The target is a Nitrosopumilus output domain-containing protein from a Thermoprotei archaeon, and the sequence used may be just one domain of it.

Target sequence: MSVADWARLFIQAVDDALSMFGHTVKEVVLFYAKTKYGINETEIPFKLELFEDCLYEIFGEASKIIVRQIIEKFSERAEFRVKVERLCDLSRFMEDFPYPP

The site is mostly helical. It offers nonpolar side chains, including Met20, Phe21, Val25, Val28, Ile58, Phe59, Ala62 and Ile65, alongside charged ones such as Glu27, Glu57, Glu61, Arg68 and Lys73.

The starting design is a 79-residue minibinder with four helices: NEEEEEEEEELGGLSEEEREEARKVLKLFRILDEIKRKGRVSDEQRRQLDEILKYFVRVFGEDDRRTIFRKRLVREAIQ

In silico complex, binder last:
Amino acid sequence: MSVADWARLFIQAVDDALSMFGHTVKEVVLFYAKTKYGINETEIPFKLELFEDCLYEIFGEASKIIVRQIIEKFSERAEFRVKVERLCDLSRFMEDFPYPP
Amino acid sequence: NEEEEEEEEELGGLSEEEREEARKVLKLFRILDEIKRKGRVSDEQRRQLDEILKYFVRVFGEDDRRTIFRKRLVREAIQ
Repeated sequence: MSVADWARLFIQAVDDALSMFGHTVKEVVLFYAKTKYGINETEIPFKLELFEDCLYEIFGEASKIIVRQIIEKFSERAEFRVKVERLCDLSRFMEDFPYPP
Repeated sequence: NEEEEEEEEELGGLSEEEREEARKVLKLFRILDEIKRKGRVSDEQRRQLDEILKYFVRVFGEDDRRTIFRKRLVREAIQ
């Protein structure tokens, strides 16, 4: 699986996870990420630390639930278990391991 | 795995103050979603949104980025 393939699956996982909380939640997250953090949706896989900060600004401590759902949806789409707690840790996983372990 | 157990219990680790903020934020988004689906804002919804925004002003201050952002979301939803 290439970096581009992982990035595409991750963007889909973000969409899946945010949609669980409602249409308005997804639209607000994507709008706020773009306008306040300079993150377009296609850039999220490459700016995970900033995106995680964005989620915290919106949801506070509830952002931990959203992060967990993103990682779970990504694991499902990638068809292997990704065991990380933070989105920034996932960024290192994708750079260091282009294939699932 | 201990890491999976910690993730499942993270909600349980929040203080009462942190849970209260989370409830207000989630309630805000639930009301905004209802407004979008119905295409109209009721007087009750306006009152609830006002109460929620006053909470954020009191807790974070009027100039806090989170307060400003959440006020903007409400303004755009009720036009």

All structures and outcomes here are computed predictions, and none has been checked by experiment. Each trial mutates the binder and is compared with the baseline, the best design so far.

What happens when leucine 11, a loop residue resting on the target's Ile65, changes to glutamine? The predicted effect is negative, and the variant cannot be placed reliably on the target. A polar amide may be a poor substitute for leucine against isoleucine in this setting.

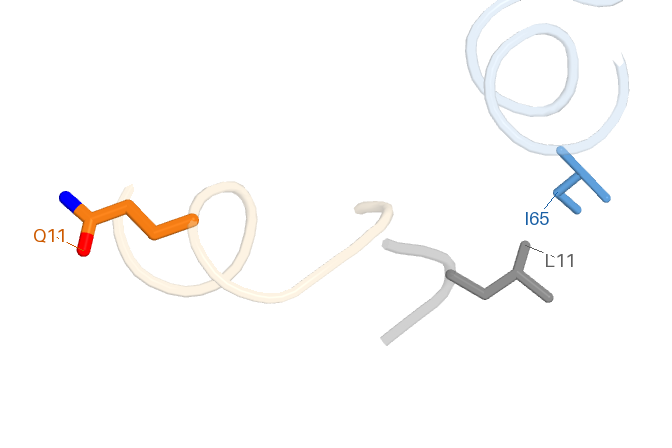
Leucine 11 to glutamine, overlaid on the baseline pose beside target Ile65, with the old side chain gray, the new one orange and target residues blue. Only one of the repeated predictions is pictured each time, with dashes for its possible hydrogen bonds; the text goes by what most predictions agree on, which may be fewer bonds.

How does the design fare with glutamate 4 to glutamine, alanine 22 to tyrosine, phenylalanine 29 to tyrosine and leucine 32 to isoleucine? Glu4 has no lasting contact. Ala22 meets the target's Ala62, Leu32 its Thr24, and Phe29 its Thr24, Val25, Val28, Ile58 and Phe59. This variant is expected to be a weaker binder, with an uncertain pose. Crowding at position 22 or a hydroxyl in the largely nonpolar patch could be responsible, but neither is tested alone.

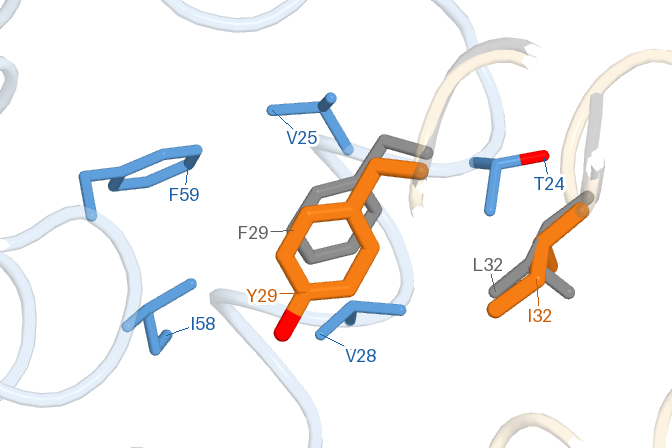
Phenylalanine 29 to tyrosine and leucine 32 to isoleucine, overlaid on the baseline pose near target Thr24, Val25, Val28, Ile58 and Phe59.

What about glutamate 4 to glycine, glutamate 21 to asparagine, phenylalanine 29 to histidine and arginine 65 to aspartate? Besides the noncontacting Glu4 and the well-surrounded Phe29, this replaces Glu21, which grazes the target's Gly60, and Arg65, which grazes its Lys36 and Tyr37. The set is predicted to be deleterious, and no dependable pose emerges. Histidine's smaller, polar ring may suit the patch poorly, though the other mutations could also contribute.

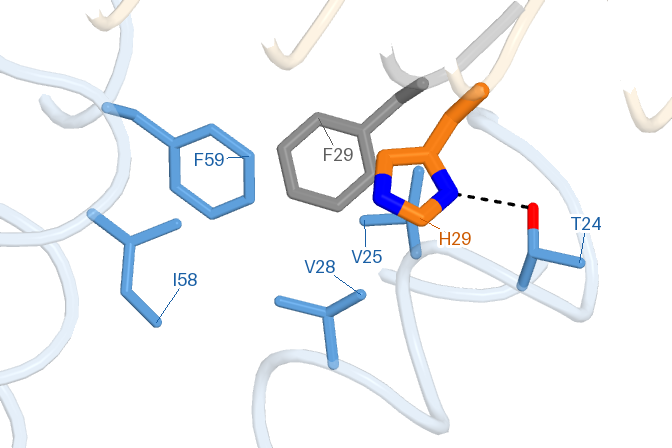
Phenylalanine 29 to histidine, with target Thr24, Val25, Val28, Ile58 and Phe59.

What follows from glutamate 7 to alanine, glutamate 8 to isoleucine, lysine 24 to glutamine and phenylalanine 60 to histidine? Glu8 brushes the target's Arg68, and the others have no consistent contact. The predicted effect is negative, leaving the binder's placement unclear. The contacts do not explain this, although the binder's own fold may be disturbed.

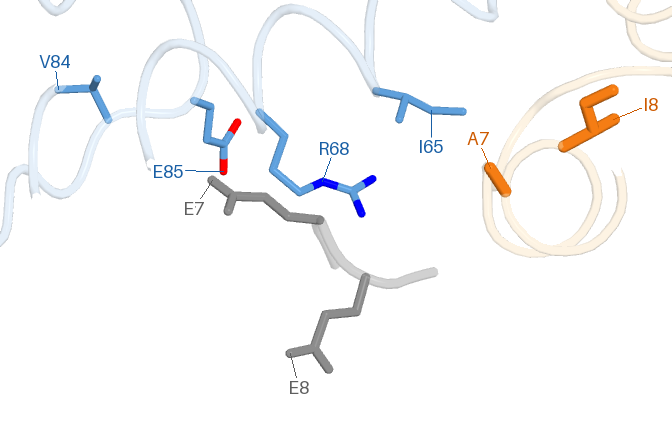
Glutamate 7 to alanine and glutamate 8 to isoleucine, overlaid on the baseline pose near target Ile65 and Arg68.

What does glutamate 6 to lysine do, at a first-helix position with no regular target contact? It is predicted to be beneficial and becomes part of the baseline. Lys6 only skims the target's Met20, which seems too little to explain the gain. It may instead ease repulsion within a helix crowded with glutamates.

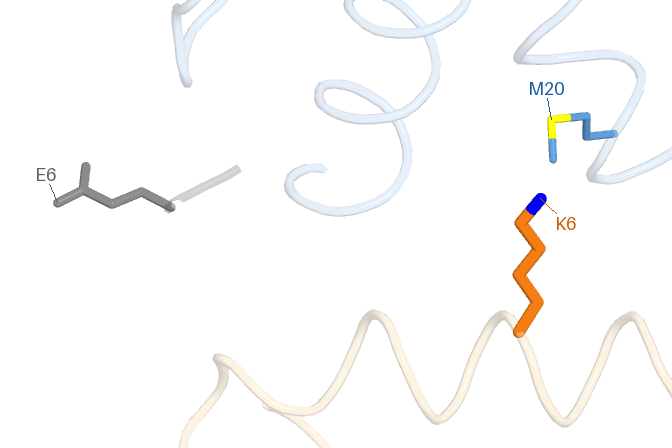
Glutamate 6 to lysine near target Met20, with the earlier binder overlaid on the new pose.

And glutamate 4 to valine, another first-helix position without a lasting contact? A weaker binder is expected, so the baseline stays. Val4 finds no partner either, while the binder's Glu10 loses its contact with target Ile65 and its hydrogen bond to Gln69. Valine is less suited to helices than glutamate and may shift this segment.

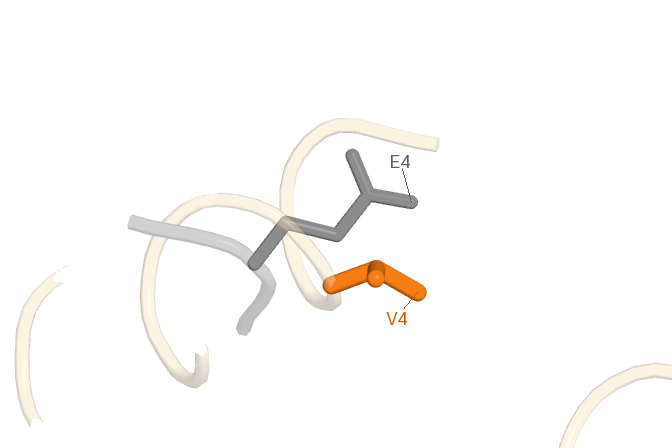
Glutamate 4 to valine, with no target residue close enough to draw.

How does leucine 11 to glutamine fare with Lys6 present? Leu11 still lies against the target's Ile65. The predicted effect is strongly negative, with no reliable pose. As before, this suggests that the design at this stage depends on that nonpolar contact.

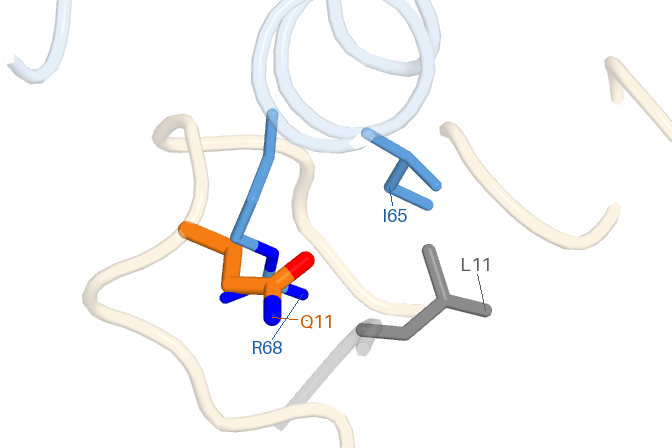
Leucine 11 to glutamine, overlaid on the baseline pose near target Ile65 and Arg68.

What comes of phenylalanine 69 to leucine, where the fourth helix meets the target's Tyr32 and Ile58? The predicted effect is positive, and the mutation is carried forward. Leu69 touches the same residues. The smaller nonpolar side chain may fit more easily, but the contacts alone do not show why.

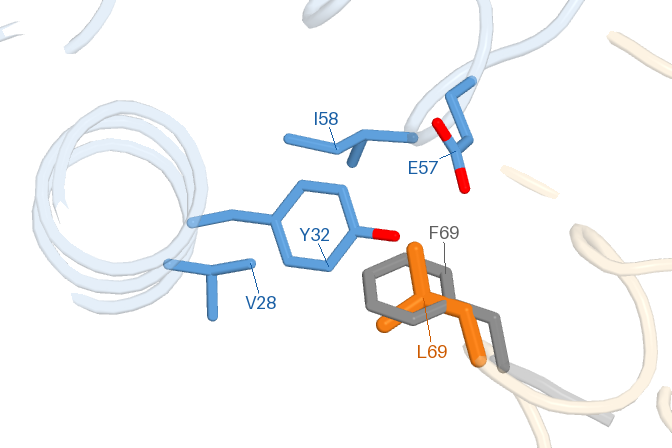
Phenylalanine 69 to leucine, with target Val28, Tyr32, Glu57 and Ile58.

What if glutamate 4 to valine is paired with arginine 70 to tyrosine? Glu4 still lacks a partner, while Arg70 hydrogen-bonds to the backbone of target Ile58. This design is expected to be a stronger binder, and both mutations enter the baseline.

Tyr70 keeps the backbone bond, and Val4 lightly touches the target's Met20. The binder's Glu3 now lies against Met20, and its Glu21 against target Glu61, with a hydrogen bond to that residue's backbone. The binder's Phe29 loses touch with Ile58. Since Val4 alone was predicted to be deleterious, tyrosine is a tempting explanation, but it is never isolated and the baseline has changed in between.

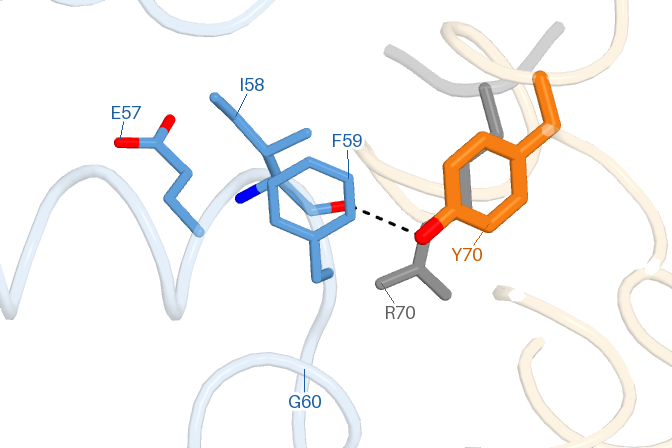
Arginine 70 to tyrosine, with target Glu57, Ile58, Phe59 and Gly60.

What is the result of valine 25 to isoleucine with arginine 65 to proline? The binder's Val25 sits against target Phe59 and Ala62. Its Arg65 now forms a salt bridge with target Glu57, while lying near the like-charged Lys36. A much weaker binder is expected, and its pose is unresolved. Isoleucine could crowd a snug spot, and proline could distort the fourth helix.

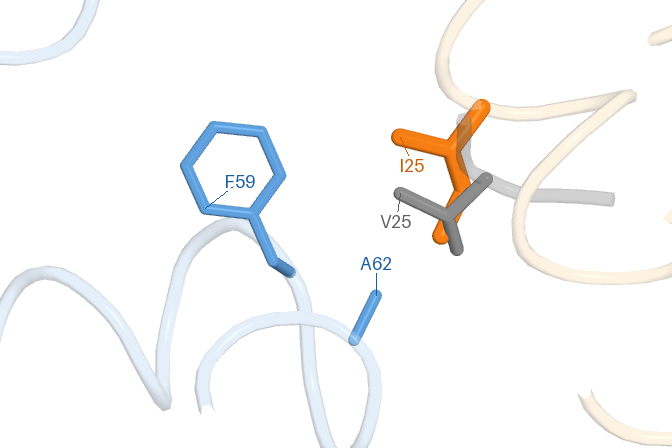
Valine 25 to isoleucine, with target Phe59 and Ala62.

What does arginine 65 to proline do alone, replacing that same partner of target Glu57? It is predicted to be strongly deleterious. Pro65 makes no lasting contact. Proline has neither the charge for a salt bridge nor a backbone NH for helical hydrogen bonding, and either lack could matter. This mutation could account for the previous result, so Ile25 remains unjudged.

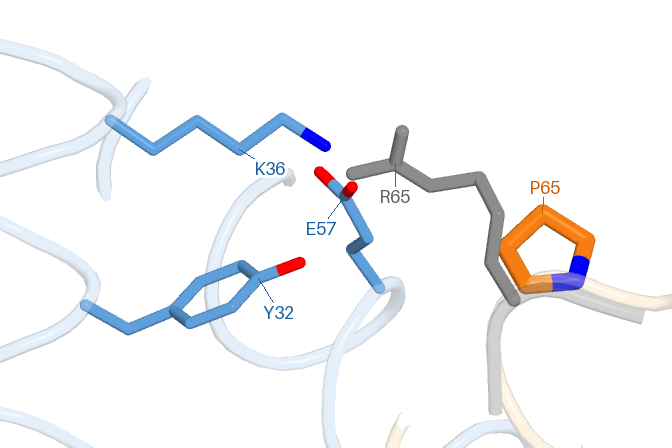
Arginine 65 to proline, with target Tyr32, Lys36 and Glu57.

How do glutamate 7 to alanine, glutamate 8 to threonine, leucine 11 to glutamine and phenylalanine 56 to leucine work together? Glu7 and Leu11 both lie against the target's Ile65, while Glu8 and Phe56 have no regular contact. The predicted effect is positive, and all four are kept.

Thr8 now meets target Ile65, Gln11 rests on Lys64 and Ile65, and Ala7 grazes Met20, Ile65 and Gln69. Leu56 makes no lasting contact. Elsewhere, the binder's Val4 settles against Met20 and its Arg66 gains a hydrogen bond to the backbone of target Tyr56, while its Leu14 loosens from Lys64. Thr8 may share the job of covering Ile65, making glutamine tolerable where it previously was not, but no single mutation can be credited.

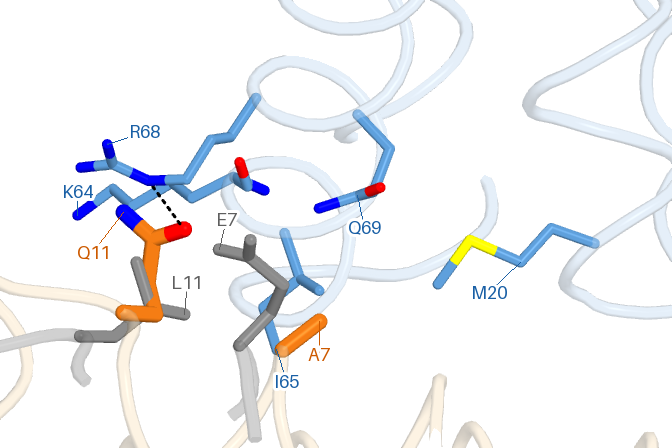
Glutamate 7 to alanine and leucine 11 to glutamine, with target Met20, Lys64, Ile65, Arg68 and Gln69.

What changes with leucine 32 to phenylalanine, next to the target's Thr24? The mutation is predicted to be neutral and is not adopted. Phe32 keeps that contact, and the binder's Asp33 picks up one with target His23. There appears to be room for a ring, with little benefit from it.

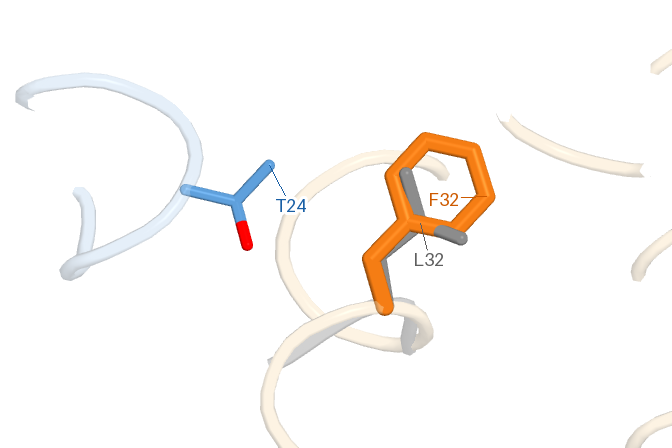
Leucine 32 to phenylalanine, with target Thr24.

What about alanine 22 to arginine with arginine 66 to glycine? Ala22 faces the target's Ala62, while Arg66 lies along its Glu57, Ile58 and Gly60 and hydrogen-bonds to its Tyr56 backbone. The predicted effect is strongly negative, and the binder has no convincing placement. Arginine may be too bulky at position 22, while glycine removes a well-connected side chain and can loosen a helix. Either could be the cause.

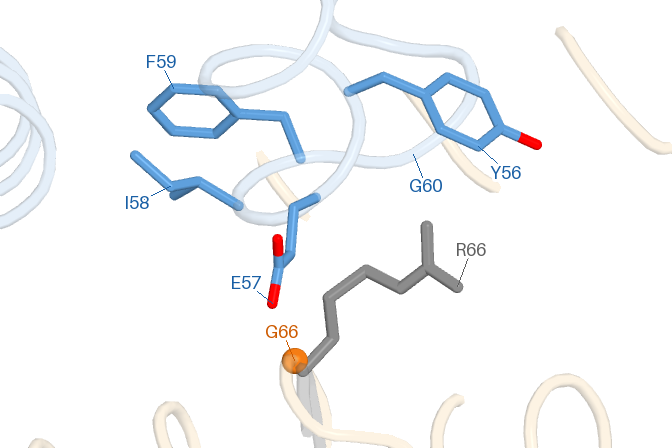
Arginine 66 to glycine, overlaid on the baseline pose near target Tyr56, Glu57, Ile58, Phe59 and Gly60.

What happens with glutamate 3 to lysine, where the glutamate rests on target Met20 and forms a salt bridge with Lys73? Predicted binding is essentially unchanged, and the baseline keeps Glu3. Lys3 loses the bridge and only brushes Met20, while the binder's Asp33 gains contact with target His23. This charge pair near the binder's end seems to contribute little.

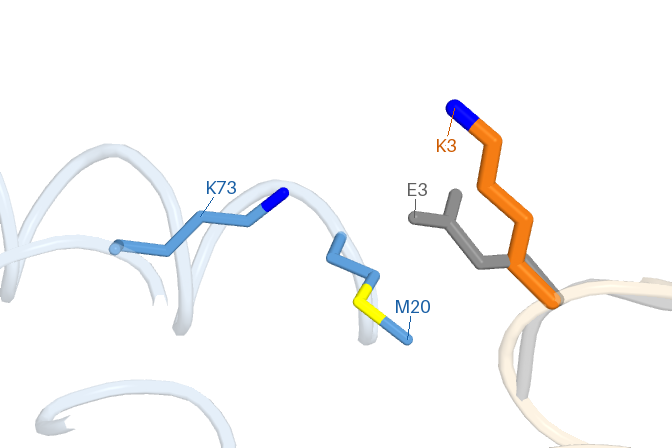
Glutamate 3 to lysine, with target Met20 and Lys73.

How does the design respond to leucine 14 to isoleucine, phenylalanine 29 to tyrosine, leucine 32 to glutamate and aspartate 33 to serine? Leu14 skims the target's Glu61 and Lys64, Phe29 covers its Thr24, Val25, Val28 and Phe59, and Leu32 meets its Thr24. Asp33 lies against target Gly22 and Thr24, hydrogen-bonding to the His23 and Thr24 backbone and the Thr24 side chain. The variant is expected to be a far weaker binder, with no trustworthy pose. Added polarity at positions 29 and 32 may spoil the packing, and serine may be too short to keep aspartate's bonds.

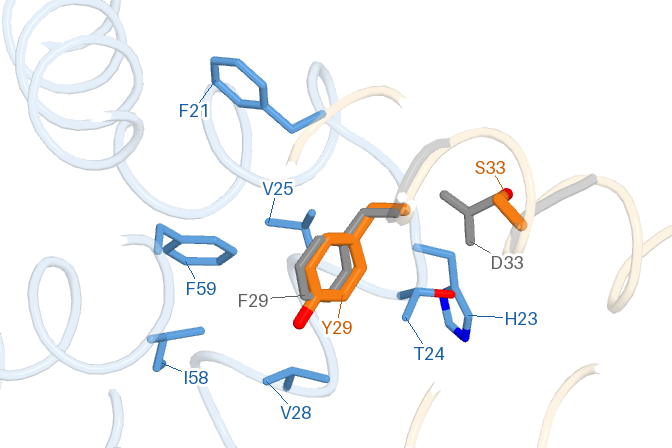
Phenylalanine 29 to tyrosine and aspartate 33 to serine, overlaid on the baseline pose near target His23, Thr24, Val25, Val28 and Phe59.

What comes of alanine 7 to histidine, glutamate 21 to asparagine, valine 25 to leucine and aspartate 33 to leucine? Ala7 lightly touches the target's Met20, Ile65 and Gln69, and Glu21 bonds to its Glu61 backbone. The binder's Val25 meets target Phe59 and Ala62, and Asp33 bonds to His23 and Thr24. The combination is predicted to be highly deleterious, leaving the pose in doubt. Leucine's side chain cannot accept aspartate's hydrogen bonds, a plausible cause, though the other mutations may share the blame.

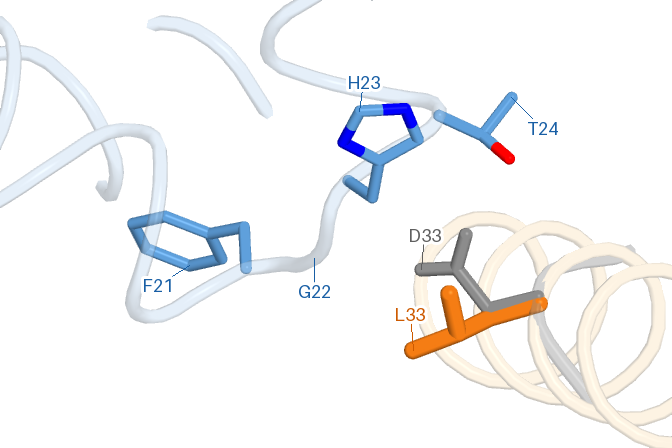
Aspartate 33 to leucine, overlaid on the baseline pose near target Phe21, Gly22, His23 and Thr24.

The best design overall is the baseline from the twelfth trial, carrying Val4, Lys6, Ala7, Thr8, Gln11, Leu56, Leu69 and Tyr70. It is expected to be a much stronger binder than the start, and its interface is predicted with confidence.

Final sequence: NEEVEKATEEQGGLSEEEREEARKVLKLFRILDEIKRKGRVSDEQRRQLDEILKYLVRVFGEDDRRTILYKRLVREAIQ

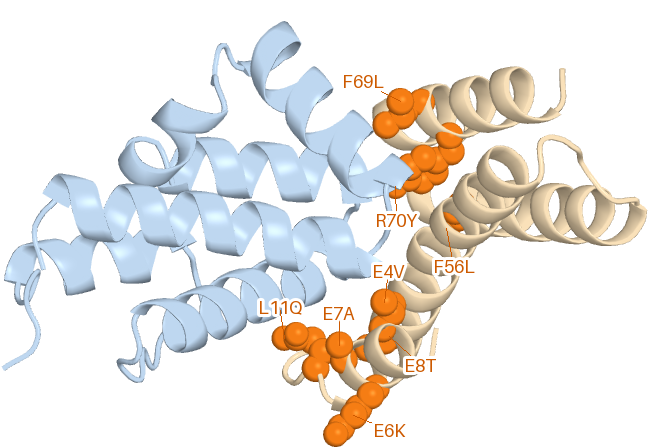
The final complex, with the target pale blue, the binder pale orange and side chains that differ from the start as orange spheres.

For this target, the predictions favor a nonpolar center on the binder's second helix. Ala22, Val25 and Leu26 gather around target Ala62, with Phe59 and Phe21 alongside, and Phe29 covers target Thr24, Val25, Val28 and Phe59. Position 32 accepts leucine or phenylalanine. Nearby, Asp33 supplies hydrogen-bond acceptors for target His23 and Thr24, and Lys36 pairs with target Glu27. Bulk at position 22, polar rings at 29 and replacements for Asp33 look best avoided, although each was tested only alongside other mutations.

On the fourth helix, the predictions favor Arg65 opposite target Glu57, Arg66 and Tyr70 bonding to the backbone of Tyr56 and Ile58, and Leu73 against Val28. Leucine is preferred to phenylalanine at position 69, and proline at 65 is clearly disfavored.

Toward the binder's N-terminus, the favored design has fewer glutamates, with Val4 against target Met20 and Phe21, and Thr8 and Gln11 covering target Ile65. These choices depend on context: Val4 and Gln11 are each predicted to be deleterious as single mutations in earlier baselines, and are favored only as parts of combinations.